The nanobody in this handout covers a patch of the DL-endopeptidase inhibitor IseA family protein from Pygmaiobacter massiliensis. The patch is mostly loops, bordered by strands and the end of a helix. It mixes acidic spots, exposed backbone and a few aromatic side chains. No measured affinities stand behind anything below: the structures and the verdicts on binding are all computed.

Target sequence: MALAPLGGINSISDDNIPLPNFLNNDQQKLFLAATRLYTGVGGGGHPGYQPDFSVVITQTVGGVTSNYNLDTAFENYAAFEKAIYATFTKAYGKELLSDVGIKEHDGKLYVVDADRGNIGIGFKRVTYEVVSHSEDQIEFIMRGHYQSDVTKPETTTDYPIRMLKETDGWRFDLFASPAFRS

Starting binder sequence: QVQLVESGGGLVQAGGSLRLSCAASRRLFSRYTMAWFRQAPGKEREFVAKISWGVGVTTYGDSVKGRFTISRDKGKNTVYLQMDSLKPEDTAVYYCAARRLDFLGDRPEDYDYWGQGTQVTVSS

In silico complex, binder last:
């Protein structure tokens, strides 16, 4: 059973990605929010990735010089930061925000111009495996199935995910997902 | 295009340690998987370890589990392989490899970019 696509993020759940049926409705909404943040910038808690390639800053980090483009997926950096902490634990959110691919400049979000990878190439479907499920912690695997060459066996990649129940709601403290659309 | 350059190989006595590095020529984004493979003379390339660039999730081949540690420094754009408790059977050319999709399988054909390799020789 396919779930309705979520507005604003076309790289996931467009037409064939089942949501984890062992999560309730609120948990599934949080999962989609995390997926949007992750896949929109190619992982790691990046925003929904709407670059303006005409607006560029250049920075050197760790001896590597890179261009960063303004990203307009959020009204400003504060809005992006708020979405991160609404979705991920404080500790994990801080780790995601420290990613070298993300920069705040003049209150705006910039995202590194890097090789984004091959989103969706060979991707067939996802399945889920529950690792543990309690009242305050859910740990599971999102298993991506790939076959980029029909003459070769399918391969799989496991994406570990954990969510914790905090006082004011659920949060992910570990999240990864496959690329669902280009 | 991403170019990968390994360093840190050499000659070491059994029981010793060695640290390999793999520098990428261009900033990698979170979707990459980085891996180490090795090839001894007359053998096929063997999976050693992999790490998802963005999340940092690691997987190890059975023959190295508990002795080798893969890590990455996203700021330096570099992947490392710490090799401890080395044995003569660890002697091989070690290759850094990259896949543009995160956390794909452990077969050589799953990887798009390869370094030239660095020799590790463990003497008894």

Numbers run straight along each chain, not by an antibody scheme. In the starting model, binder R27 and R31 (CDR1) reach target backbone at V61, S177 and P178. Binder R100 (CDR3) and K74 (framework) form salt bridges with target D115 and D99. Binder D102, F103 and L104 (CDR3) line up along target T157 and Y159. This binder is the first template, and each mutant is compared with the template of the moment.

## Trial 1: Y113S

Problem: Y113 sits in CDR3 and only grazes target D115. The swap replaces a large aromatic side chain with a small polar one. Is the predicted binding of the binder to the target lower or higher after Y113S?

Solution: Lower, by a wide margin. The model finds no dependable placement for the mutant, so S113 has no contacts to read. The slight touch on D115 doesn't explain so large a drop. The template stays.

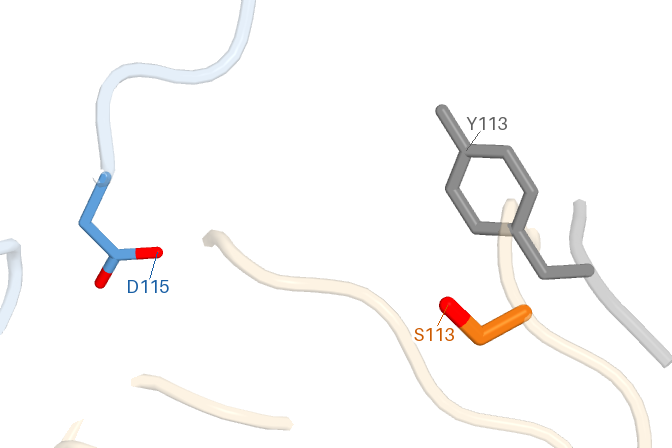
Close-up of Y113S beside target D115, with the old side chain in gray, the new one in orange and the target residue in blue. In every panel, a dashed line is a polar contact in that particular model; the text goes by what most predictions agree on, which may be fewer bonds.

## Trial 2: R31N

Problem: R31, in CDR1, packs against target Y38 and A179, and its side chain hydrogen-bonds to the backbone of S177 and P178. N is polar too, but shorter and uncharged. Would R31N make the binder better?

Solution: Probably not; the mutant is predicted to be far worse. Its docking can't be modelled with confidence, so no new contacts can be given. A likely reason is that N is too short to replace R's reach. The template stays.

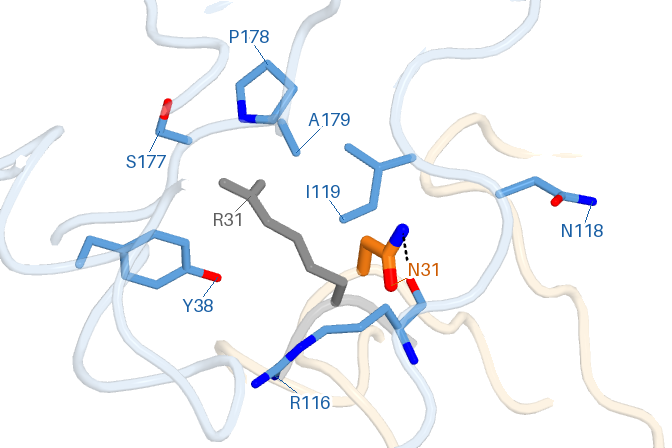
Close-up of R31N with target Y38, R116, N118, I119, S177, P178 and A179.

## Trial 3: V55A

Problem: V55, in CDR2, lies lightly against target Y38, L174 and A176. The swap keeps the side chain nonpolar but trims it. Does V55A impair the predicted binding of this binder to the target?

Solution: Yes, binding is badly impaired in the prediction. Again no trustworthy pose emerges. A offers less nonpolar surface than V, which may contribute, but such light contacts don't account for the size of the loss. The template stays.

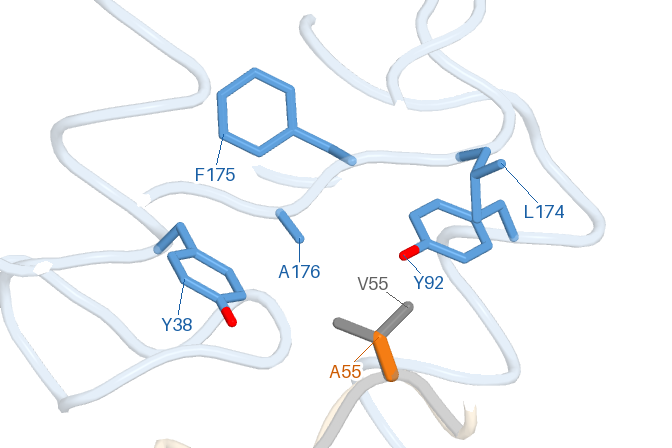
Close-up of V55A, laid onto the earlier design's pose, with target Y38, Y92, L174, F175 and A176.

## Trial 4: R31L + D102F

Problem: R31 has the contacts described in trial 2. D102, in CDR3, hydrogen-bonds to target Y159 through both backbone and side chain, and packs against it. Both swaps trade charge for nonpolar bulk. Is predicted binding lower or higher after R31L + D102F?

Solution: Lower, and by a lot. The mutant's position on the target is unresolved. L can't make the side-chain hydrogen bonds of R31, and F can't make those of D102, which plausibly hurts; the pair doesn't show which swap costs more. The template stays.

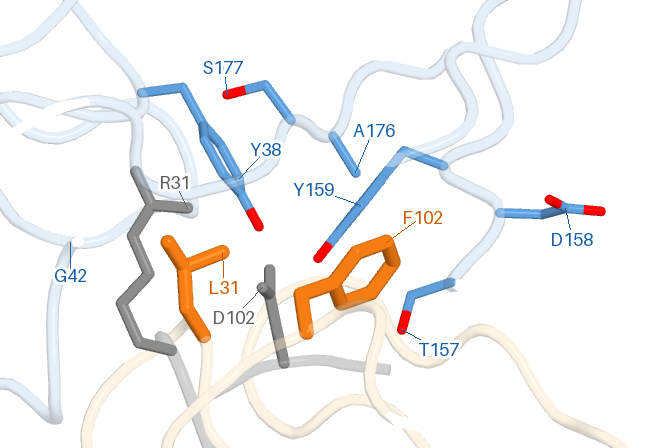
Close-up of R31L and D102F, laid onto the earlier design's pose, with target Y38, G42, T157, D158, Y159, A176 and S177.

## Trial 5: F29G

Problem: F29, in CDR1, packs against target G42 and R116. G removes the whole side chain. Would F29G make the binder better?

Solution: Probably, yes; the mutant is predicted to be better. G29 now pairs backbone to backbone with target D115. Nearby, R27 gains a hydrogen bond to S66 and Y32 packs on G117, while R31 loses its bond to the S177 backbone and D102 its bond to Y159. Perhaps the bulk of F kept the two backbones apart. F29G is carried forward in the new template.

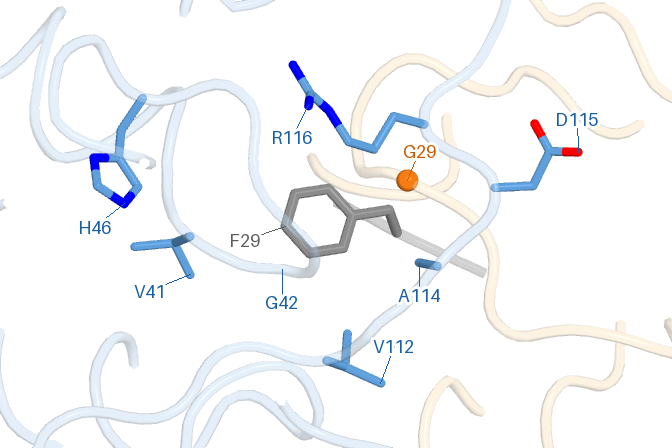
Close-up of F29G with target V41, G42, H46, V112, A114, D115 and R116.

## Trial 6: R100M + D102N

Problem: In the new template, R100 packs on target G117 and N118, while D102 is only loosely near F123 and Y146. Both swaps, in CDR3, remove a charge. Does R100M + D102N impair predicted binding?

Solution: Yes, severely. The mutant adopts a different pose, with M100 against Y38 and G42, and N102 hydrogen-bonded to D99 and packed on D99 and V100. These new contacts evidently don't make up for the old arrangement, though the contacts don't say why, and the two swaps can't be separated. The template stays.

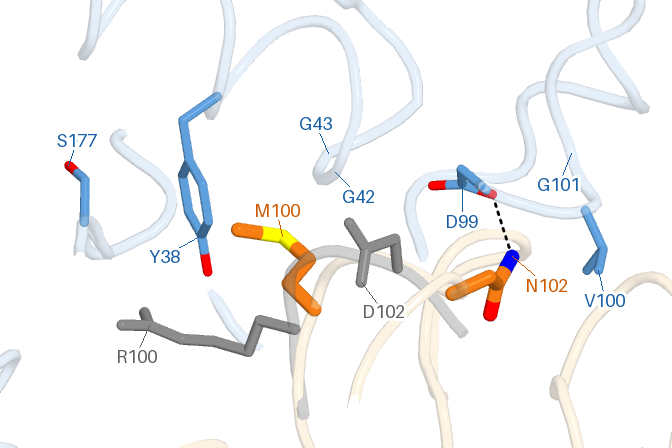
Close-up of R100M and D102N, with the old binder laid onto the new pose, and target Y38, G42, G43, D99, V100, G101 and S177.

## Trial 7: L104Y

Problem: L104, in CDR3, packs on target F123 and Y146. Y is larger, aromatic and partly polar. Is predicted binding lower or higher after L104Y?

Solution: Neither; essentially the same. Y104 keeps Y146, adds T155 and makes a backbone hydrogen bond to T157. F103 gains packing on F123, but R107 no longer packs on K152. Gains and losses may simply offset each other. The template stays, with L104.

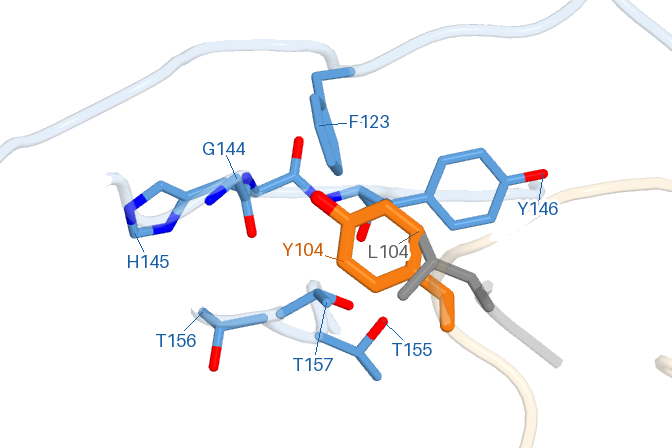
Close-up of L104Y with target F123, G144, H145, Y146, T155, T156 and T157.

## Trial 8: Y32D + V55S + R100G

Problem: Y32 (CDR1) hydrogen-bonds to target D115 and packs on D115 and G117. V55 (CDR2) packs on Y38 and A176, and R100 (CDR3) on G117 and N118. Would Y32D + V55S + R100G make the binder better?

Solution: Probably not; it is predicted to be far worse. D32 and G100 keep only faint contacts. S55 does gain a backbone hydrogen bond to Y38, but R27 loses its bonds to S66 and D115. One plausible cost is D32's negative charge facing acidic D115; the three swaps remain entangled. The template stays.

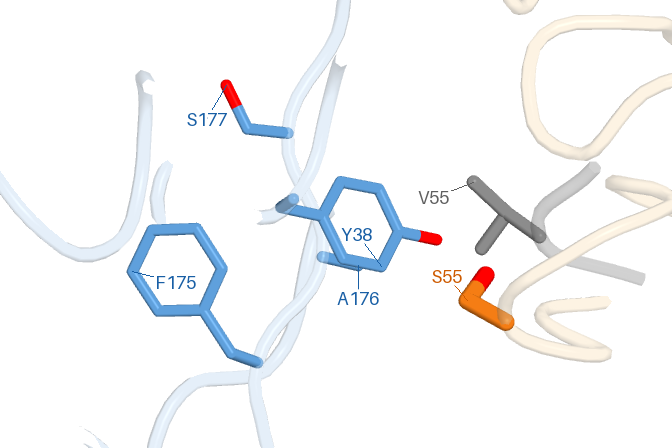
Close-up of V55S with target Y38, F175, A176 and S177.

## Trial 9: S30N

Problem: S30, in CDR1, pairs backbone to backbone with target G42. N is a somewhat larger polar residue. Does S30N impair predicted binding?

Solution: No; binding is left essentially intact. N30 loses the G42 pairing and lies loosely near Y38, T39, G43 and A179, while V55 stops packing on Y38. The contacts alone would suggest a loss, so they don't explain the tie. The template stays, with S30.

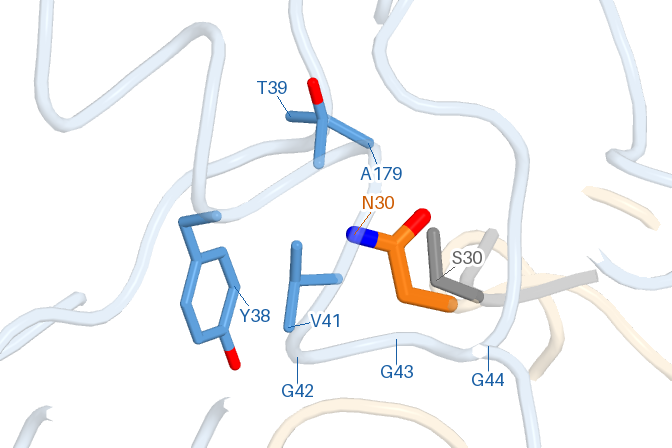
Close-up of S30N with target Y38, T39, V41, G42, G43, G44 and A179.

## Trial 10: G29L

Problem: G29, in CDR1, pairs through its backbone with target D115. L brings back a nonpolar side chain, smaller than the original F. Is predicted binding lower or higher after G29L?

Solution: Lower, by a large margin. The mutant can't be placed reliably. Bulk at this position probably disturbs the close backbone approach, in line with F29G. The template stays.

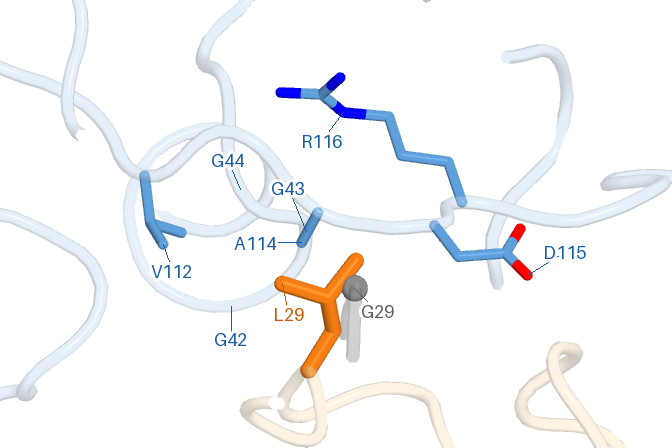
Close-up of G29L with target G42, G43, G44, V112, A114, D115 and R116.

## Trial 11: R27K + L28F + V57I

Problem: R27 (CDR1) hydrogen-bonds to the V61 backbone, S66 and D115, and packs on target V64, V100, V112 and A114. L28 (CDR1) skims G42, A114 and D115; V57 (CDR2) skims T157. Would R27K + L28F + V57I make the binder better?

Solution: Probably not; the prediction is far worse, with no settled pose. K keeps the charge of R but has fewer groups for hydrogen bonding, a possible cost at so well-connected a position. The three swaps aren't separated. The template stays.

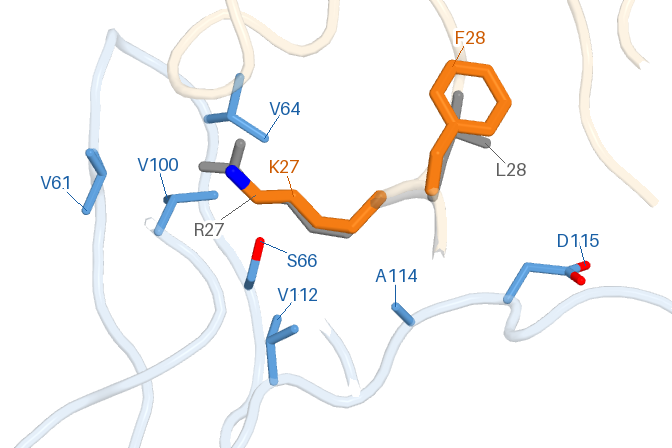
Close-up of R27K and L28F, laid onto the earlier design's pose, with target V61, V64, S66, V100, V112, A114 and D115.

## Trial 12: G54V + V57I

Problem: Both residues are in CDR2 and hardly used: G54 comes near target Y38, V57 near T157. Each swap adds nonpolar bulk. Does G54V + V57I impair predicted binding?

Solution: No, it improves predicted binding. V54 packs on G42, and I57 on T157 and Y159. R31 also gains packing on G117 and N118, while S30 loses its pairing with G42. The added nonpolar surface likely helps, though credit can't be divided. Both swaps join G29 in the new template.

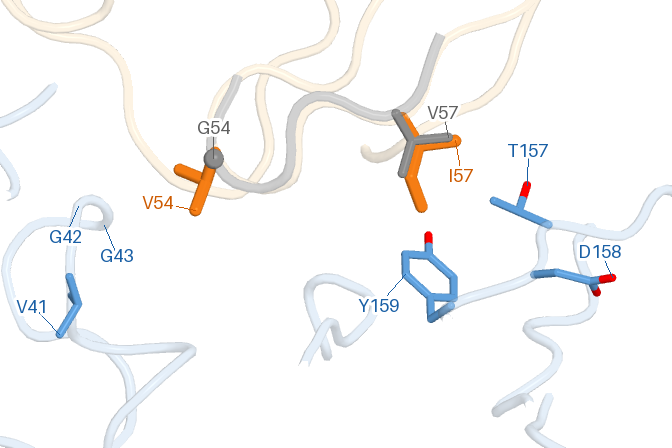
Close-up of G54V and V57I with target V41, G42, G43, T157, D158 and Y159.

## Trial 13: G29D + L104F

Problem: G29 (CDR1) still pairs with the backbone of target D115. L104 (CDR3) packs on G122, Y146 and S148. Is predicted binding lower or higher after G29D + L104F?

Solution: Lower, by a wide margin. D29 wins a salt bridge with R116, but F104 holds no lasting contact, and R26 loses its salt bridge with D113. A side chain at 29 again appears costly, even a charged one with a partner, though L104F may share the blame. The template stays.

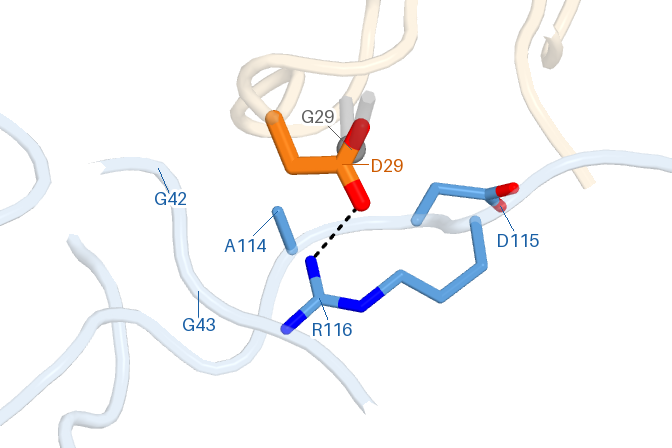
Close-up of G29D with target G42, G43, A114, D115 and R116.

## Trial 14: S30N + L104Y + R107E

Problem: S30 (CDR1) now brushes target G43, H46 and A179. L104 (CDR3) packs on G122, Y146 and S148. R107 (CDR3) sits near K152, positive beside positive. Would S30N + L104Y + R107E make the binder better?

Solution: Probably, yes; the mutant is predicted to be better. N30 hydrogen-bonds to the T39 backbone, pairs with G43 and packs on G43 and A179. Y104 packs on T155, and L101 gains Y146. E107 makes no steady contact, but removing the like charge near K152 may help. No single swap earns the credit. All three enter the new template.

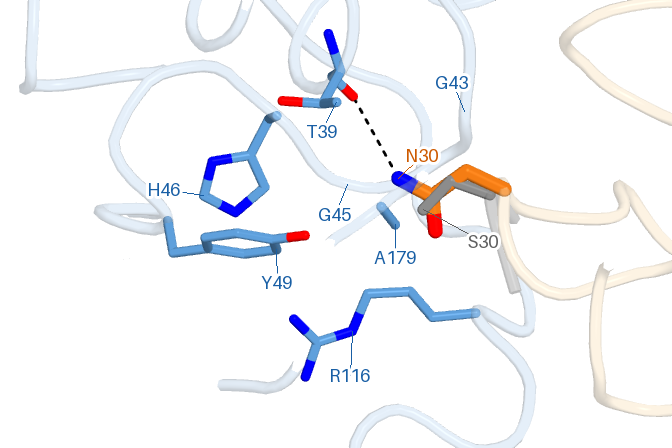
Close-up of S30N with target T39, G43, G45, H46, Y49, R116 and A179.

## Trial 15: R26K + F103L + Y104L

Problem: R26 (CDR1) forms a salt bridge with target D113 and packs on D115. In CDR3, F103 packs on G122, F123 and Y146, and Y104 on T155. Does R26K + F103L + Y104L impair predicted binding?

Solution: Yes, heavily. K26 keeps D115 but not the salt bridge, L103 barely reaches Y146, and L104 finds no stable partner. Losing aromatic surface in CDR3 is a plausible cause, though the swaps aren't isolated. The template stays.

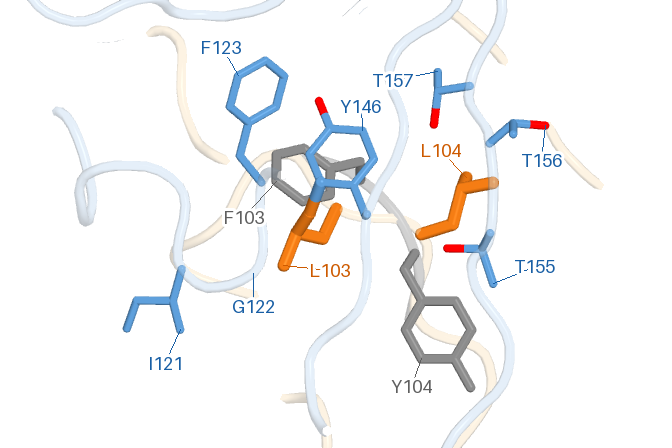
Close-up of F103L and Y104L with target I121, G122, F123, Y146, T155, T156 and T157.

## The best design and what the target wants

The best design is the template from trial 14, carrying F29G, G54V, V57I, S30N, L104Y and R107E. It is predicted to be far better than the starting binder.

Final binder sequence: QVQLVESGGGLVQAGGSLRLSCAASRRLGNRYTMAWFRQAPGKEREFVAKISWVVGITTYGDSVKGRFTISRDKGKNTVYLQMDSLKPEDTAVYYCAARRLDFYGDEPEDYDYWGQGTQVTVSS

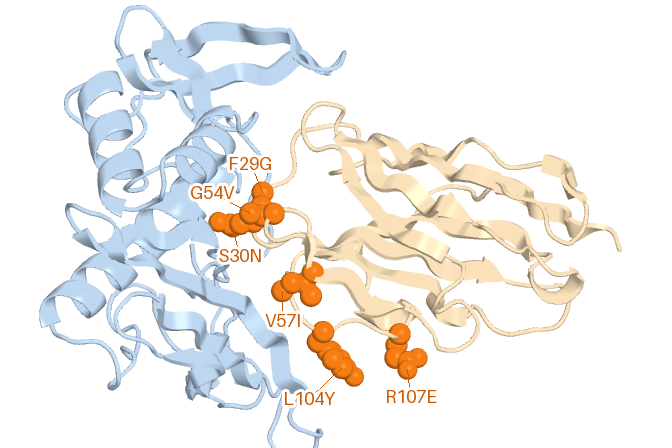
The whole final complex, with the target in pale blue, the binder in pale orange and the side chains that differ from the start as orange spheres.

The predictions favor a CDR1 that lies close to the target's backbone. Position 29 wants G: F was worse, L alone was far worse, and D failed alongside another swap. Position 31 wants R, whose side chain reaches the backbone of N118, I121 and A179 in the final model; N alone fails badly. R27 and R26 are also well connected, to S66 and D113 among others, but K was tried at each only in company. Y32 suits the D115 to G117 stretch, and an acid there is best avoided, with the same caution.

In CDR2, nonpolar side chains fit: V54 against G42, V55 against Y38 and Y159, I57 against Y159. Trimming V55 to A is heavily penalized, while V54 and I57 were helpful only as a pair.

In CDR3, keep R100 by G117 and N118, and F103 by G122, F123 and Y146; their replacements failed only in combinations. Position 104 tolerates L or Y. Avoiding a positive charge near K152 looks sensible but is unproven alone. Keep Y113 too, although its contacts don't show why it matters.